How does a small protein grip a surface where acidic side chains, exposed backbone and small hydrophobic patches lie side by side? Polar groups there must give up water to meet a partner, and the partner has to repay that cost. This is the problem a 65-residue minibinder faces on a bacterial glyoxalase/bleomycin resistance protein/dioxygenase. All structures and binding effects here are computed, not measured.

The target's sequence is MSTFFINHVAISVQDVAVSIAFYQKVFGLTEIENTASVSPTRWLALGDSKQLHLIPRPGETVITNKAVHLALATADLASFISHLKNLDIDYADWRGTPTKDYVRNDGIQQVYFQDPDGYWIEINDDA

The binder starts as MPPAELRDEMADIIRERAEENPDFSQAQLGDMVFIAEGRLGRPLTDDDRAAVREAVRRERARLAQ

Each variant changes the binder and is compared with the running best, initially this starting design.

Binder loop residue D23 hydrogen-bonds to target T64, N65, K66, Q114 and W120, while I35, in helix 2, rests against target P116. Does D23A+I35V reduce binding? Yes, predicted binding falls sharply, and both changes are dropped. No reliable bound arrangement emerges. Alanine cannot make aspartate's side-chain hydrogen bonds, a plausible cause, but this variant cannot separate the two changes.

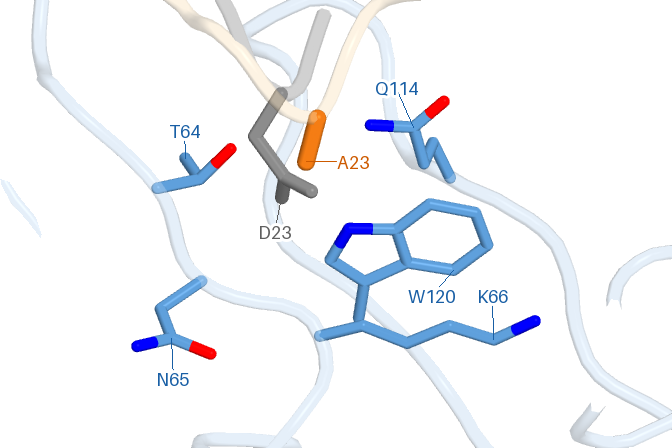
D23A overlaid on the earlier pose, with the old side chain gray, the new one orange, and target T64, N65, K66, Q114 and W120 blue. In every panel, a dashed line is a polar contact in that particular model; a bond that most other predictions lack is treated as absent in the text.

Binder G38, in helix 2, grazes target V18, and R60, in helix 3, forms a salt bridge with target D90. How would you characterise G38W+R60Y? Predicted binding is impaired, so the starting design stays. The binder's placement becomes uncertain. The lost charge pair, tryptophan's bulk or both could be responsible.

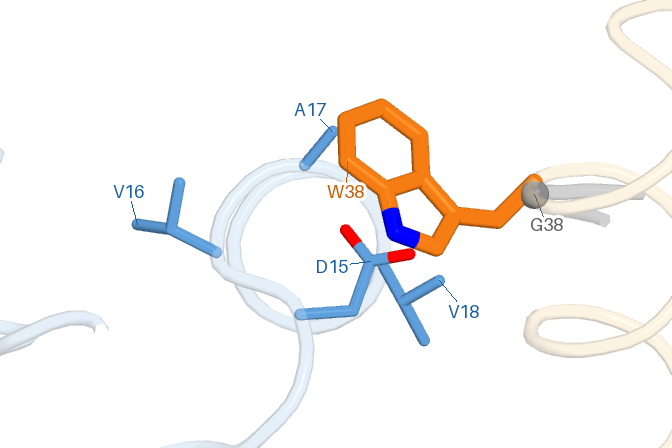
G38W overlaid on the earlier pose, beside target D15, V16, A17 and V18.

Binder loop residue Q26 has no lasting contact with the target. How does Q26N look for binding? Promising: modelled binding improves, and this becomes the running best. N26 just brushes target Q114. The shorter amide may fit the loop better, though so light a contact explains little.

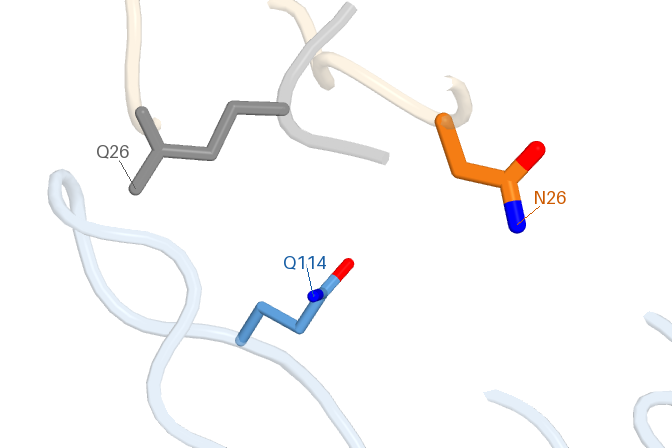
Q26N near target Q114, with the old binder overlaid on the new pose.

Binder loop residue N21 hydrogen-bonds to the backbone of target V62 and T64 and to the T64 side chain, and lies against V62 and I63. Could N21E give a tighter hold? No, the predicted hold is far looser, and N21 stays. The variant finds no convincing placement. Glutamate is longer and lacks the amide's hydrogen-bond donor, so it probably cannot pair with this stretch of backbone.

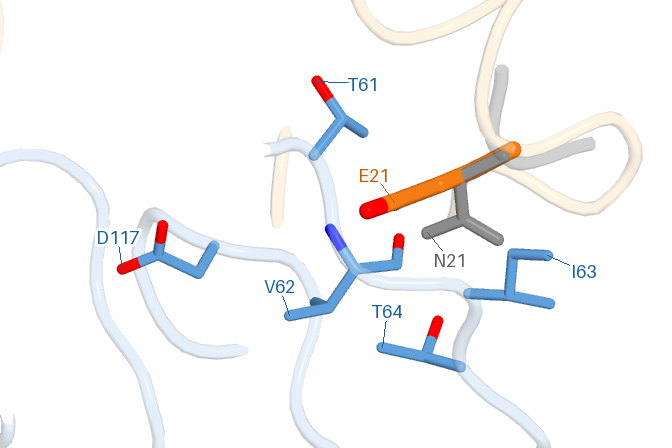
N21E overlaid on the earlier pose, beside target T61 to T64 and D117.

Binder loop residue F24 lies against target D117 and G118, and L29, in helix 2, against target D88. With F24Y+L29V, does the binder hold on any differently? Yes, it is predicted to hold better, and both changes carry forward. Y24 still touches D117 and adds a hydrogen bond to the target's P116 backbone, while V29 still touches D88. Among other shifts, binder R53 replaces R49 as the salt-bridge partner of D88. Tyrosine's hydroxyl and valine's smaller size could each contribute.

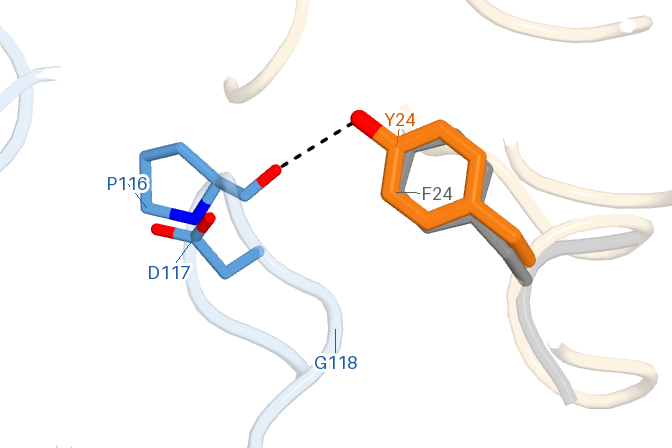
F24Y beside target P116, D117 and G118.

Binder F34, in helix 2, sits against A21, F22 and K25 on a target helix. How does F34M change affinity? It probably lowers it greatly, according to the prediction, so F34 stays. M34 reaches F22 and K25 but loses A21, and a new salt bridge from binder E37 to target K25 does not compensate. A broad, rigid ring seems to cover this patch better than a flexible chain.

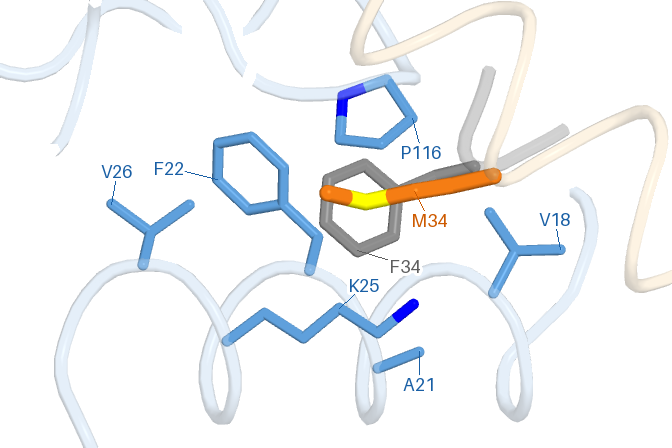
F34M among target V18, A21, F22, K25, V26 and P116.

Binder V29 leans on target D88. Does V29E reduce binding? Yes, predicted binding falls, and valine is kept. E29 still touches D88, bringing two negative charges together, and the salt bridge to D88 passes from binder R53 back to R49. Repulsion, which neither leucine nor valine incurs, is the likely cost.

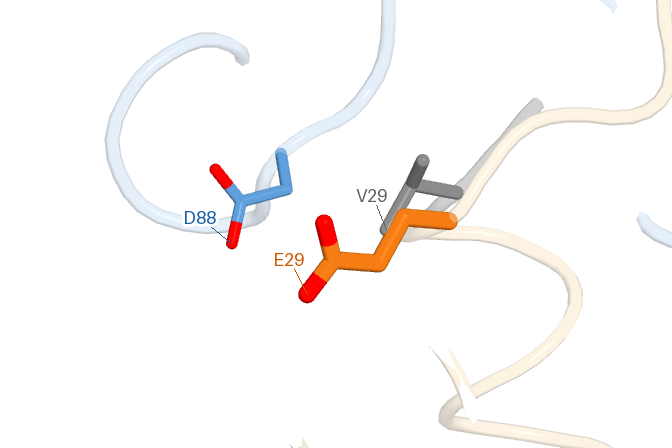
V29E beside target D88.

Binder R49, in helix 3, makes only glancing contact with target D88. How would you describe the outcome of R49L? Computed binding is severely impaired, with no dependable bound structure, and R49 stays. Its faint contact does not explain so large a loss. Since R49 pairs with D88 in some related models, its positive charge may matter more than one structure shows.

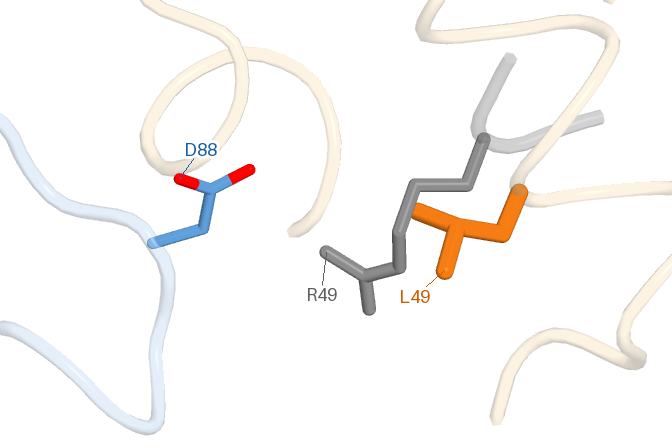
R49L near target D88.

Binder R53, a turn further along helix 3, forms a salt bridge with target D88. How does R53M look for binding? Poor: predicted binding deteriorates greatly, and the change is discarded. The binder no longer settles into a clear position. Methionine keeps much of arginine's length but none of its charge, suggesting that charge is what counts here.

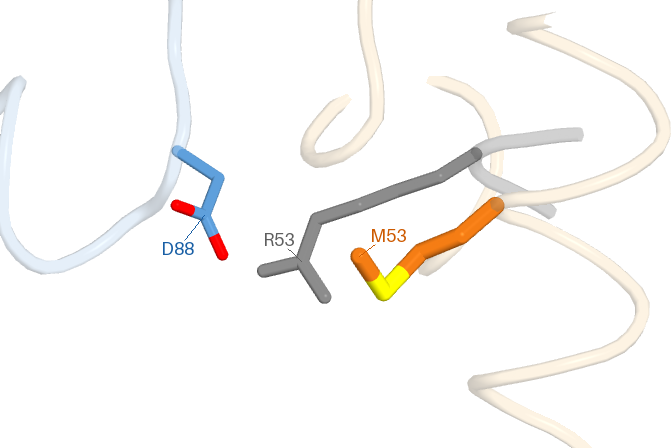
R53M near target D88.

Binder R17, in helix 1, touches target Q14 and T61 and hydrogen-bonds to the target's P116 backbone. Could R17E tighten the hold? No, a much looser hold is expected, so R17 remains. The modelled complex is too uncertain to read. Glutamate cannot donate a hydrogen bond to a backbone carbonyl, and nearby target D117 may repel it.

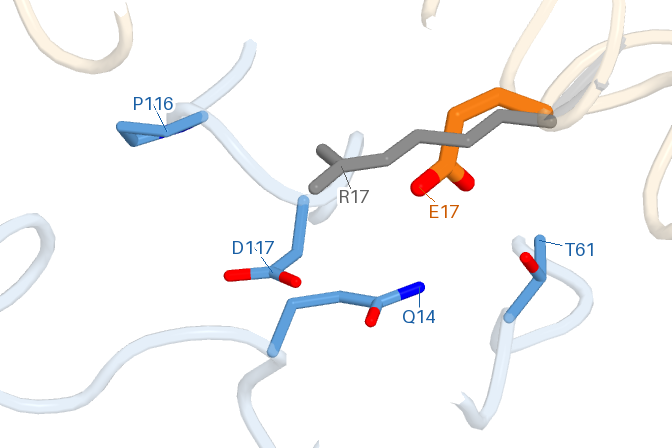
R17E overlaid on the earlier pose, beside target Q14, T61, P116 and D117.

In the running best, binder D23 hydrogen-bonds to target T64, W120 and the N65 backbone. If we swap in D23A alone, does the hold differ? Yes, the prediction is a large loss of hold, with no trustworthy placement, and D23 is retained. This change is therefore damaging without I35V, probably because the carboxylate anchors the loop. The effect of I35V alone remains unknown.

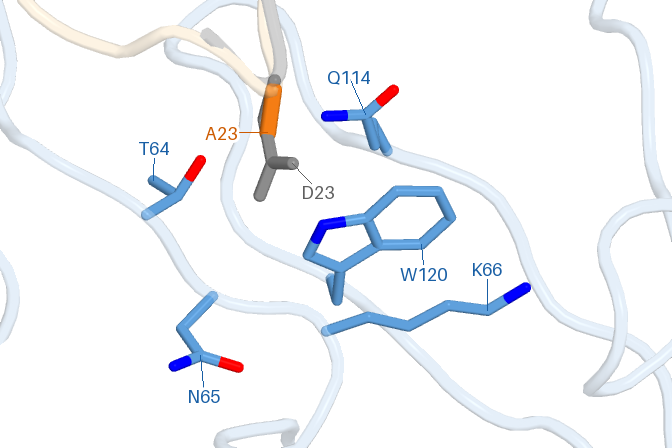
D23A overlaid on the earlier pose, beside target T64, N65, K66, Q114 and W120.

Binder G38 only skims target V18, and D46, in helix 3, has no stable target contact. How does G38K+D46P change affinity? It is predicted to raise it, and both changes join the running best. K38 lies along target D15, A17 and V18 and forms a salt bridge with D15, while binder I35 loses contact with target P116. Lysine's hydrocarbon stem and charged tip seem well matched to this patch. P46 stays off the interface, but an effect on the binder's shape cannot be excluded.

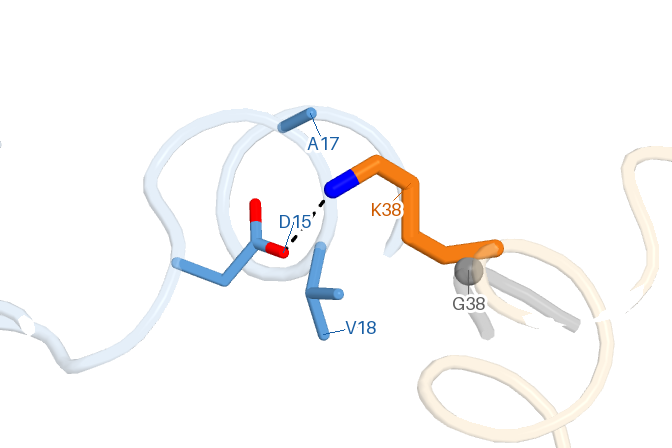
G38K beside target D15, A17 and V18.

Binder D31, in helix 2, sits against target D115 and P116. Does D31N reduce binding? No, it increases predicted binding and is kept. N31 still touches P116 and gains a hydrogen bond to the target's Q114 backbone, although binder Y24 loses its bond to P116. With little change in shape, the amide supplies a donor and removes a negative charge beside D115, and both probably help.

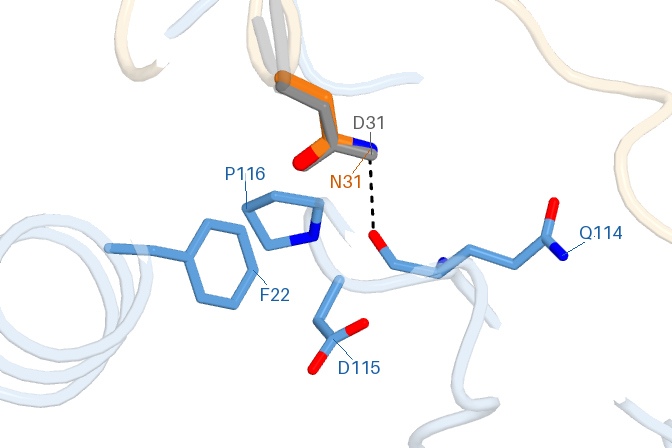
D31N among target F22, Q114, D115 and P116.

Binder R17 now touches target Q14 and bonds to the P116 backbone, while loop residue S25 grazes target Q114. How would you characterise R17L+S25L? Modelled binding is heavily impaired, and neither change is kept. L17 scarcely reaches target P116 and D117, L25 makes no lasting contact, and binder E20 loses its hydrogen bond to target T61. Losing arginine's donor would fit the R17E result, but S25L may share the blame.

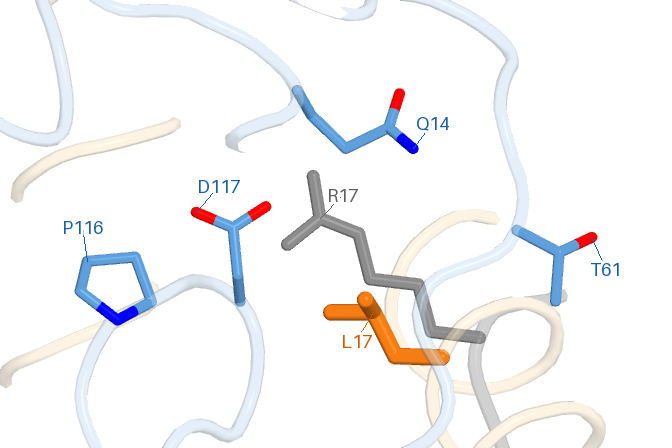
R17L beside target Q14, T61, P116 and D117.

Binder N26 now hydrogen-bonds to target Q114, and N31 bonds to that residue's backbone while touching target P116. How does N26Q+N31D look for binding? Poor: computed binding deteriorates, so both asparagines stay. Q26 only brushes Q114, and D31 lies against target D115 and P116 without the backbone bond. This agrees with the earlier gain from each asparagine separately.

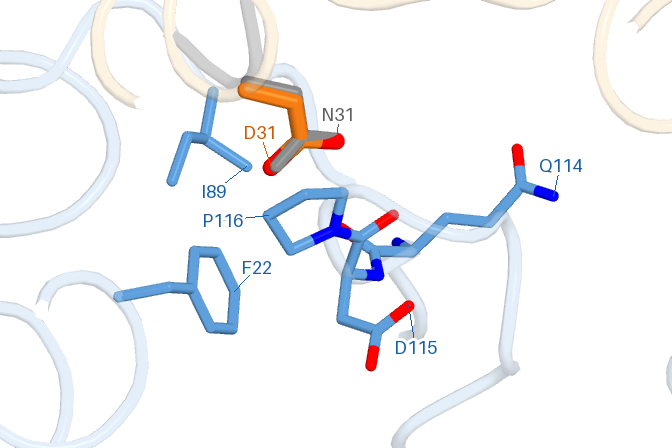
N31D among target F22, I89, Q114, D115 and P116.

Neither binder P43, in a loop, nor D48, in helix 3, keeps contact with the target. Could P43E+D48E give a tighter hold? Yes, the predicted hold is tighter, and the pair carries forward. Neither glutamate engages the target. Elsewhere, binder Y24 regains its bond to target P116, while binder E20 and D23 lose bonds to target T61 and N65, respectively. These mixed shifts do not explain the gain, which may be indirect.

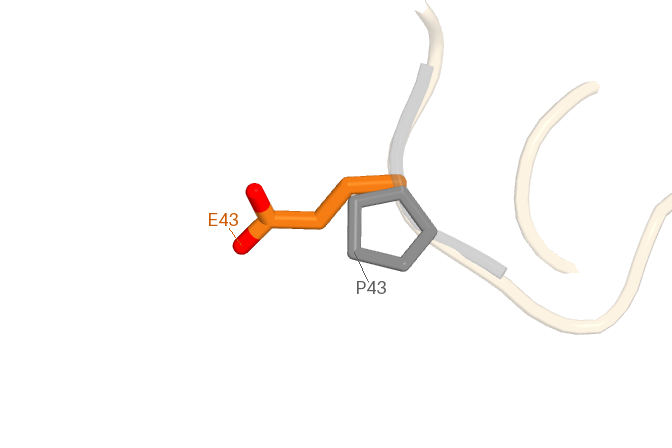
P43E, with no target residue close enough to draw.

Binder R17 bonds to the target's P116 backbone and touches Q14 and T61, while binder N21 bonds to target V62 and T64. With R17P+N21V, does the binder hold on any differently? Yes, it is expected to lose much of its hold, and the running best stands. No credible bound arrangement appears. Both changes remove side-chain hydrogen bonding, and proline may also disturb helix 1, but their shares cannot be separated.

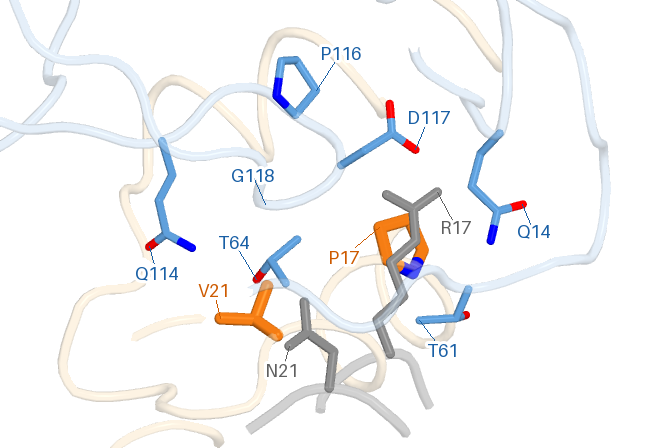
R17P+N21V overlaid on the earlier pose, near target Q14, T61, T64, Q114 and P116 to G118.

The best design overall carries F24Y+Q26N+L29V+D31N+G38K+P43E+D46P+D48E. It is predicted to bind far better than the start, with a confidently modelled interface.

Its sequence is MPPAELRDEMADIIRERAEENPDYSNAQVGNMVFIAEKRLGRELTPDERAAVREAVRRERARLAQ

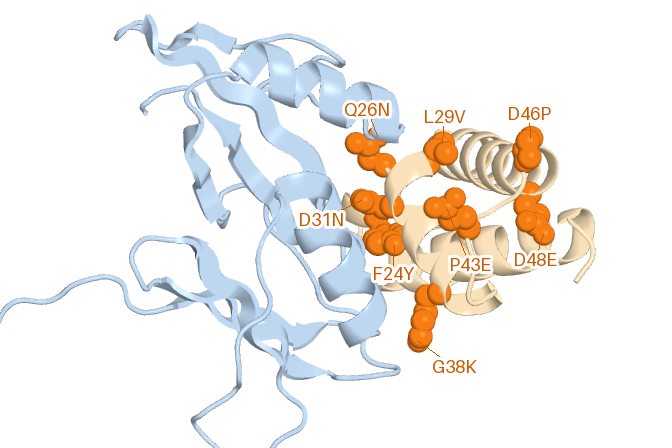
The whole final complex, with the target pale blue, the binder pale orange and side chains that differ from the start as orange spheres.

What, then, does this target want? The predictions favor well-placed hydrogen bonds to its loops: binder R17 to the P116 backbone, binder N21 to V62 and T64, and binder D23 to T64 and W120. Near target Q114, they prefer asparagine at binder positions 26 and 31. They also favor an aromatic ring at binder position 34, covering target A21, F22 and K25.

Around the target's acids, the predictions favor positive or neutral partners. Binder R49 and R53 near target D88 each have support from a single change. Binder K38 beside target D15 and binder R60 beside target D90 are supported only by paired changes, as are the binder's Y24 and V29.

The predictions argue against acidic side chains at binder positions 17, 21, 29 and 31, against trading the ring at 34 for methionine, and against replacing the polar anchors with nonpolar residues. Charge has to be judged locally: aspartate is favored at binder position 23, where the target offers hydrogen-bond donors, and disfavored at 31, where it meets another acid.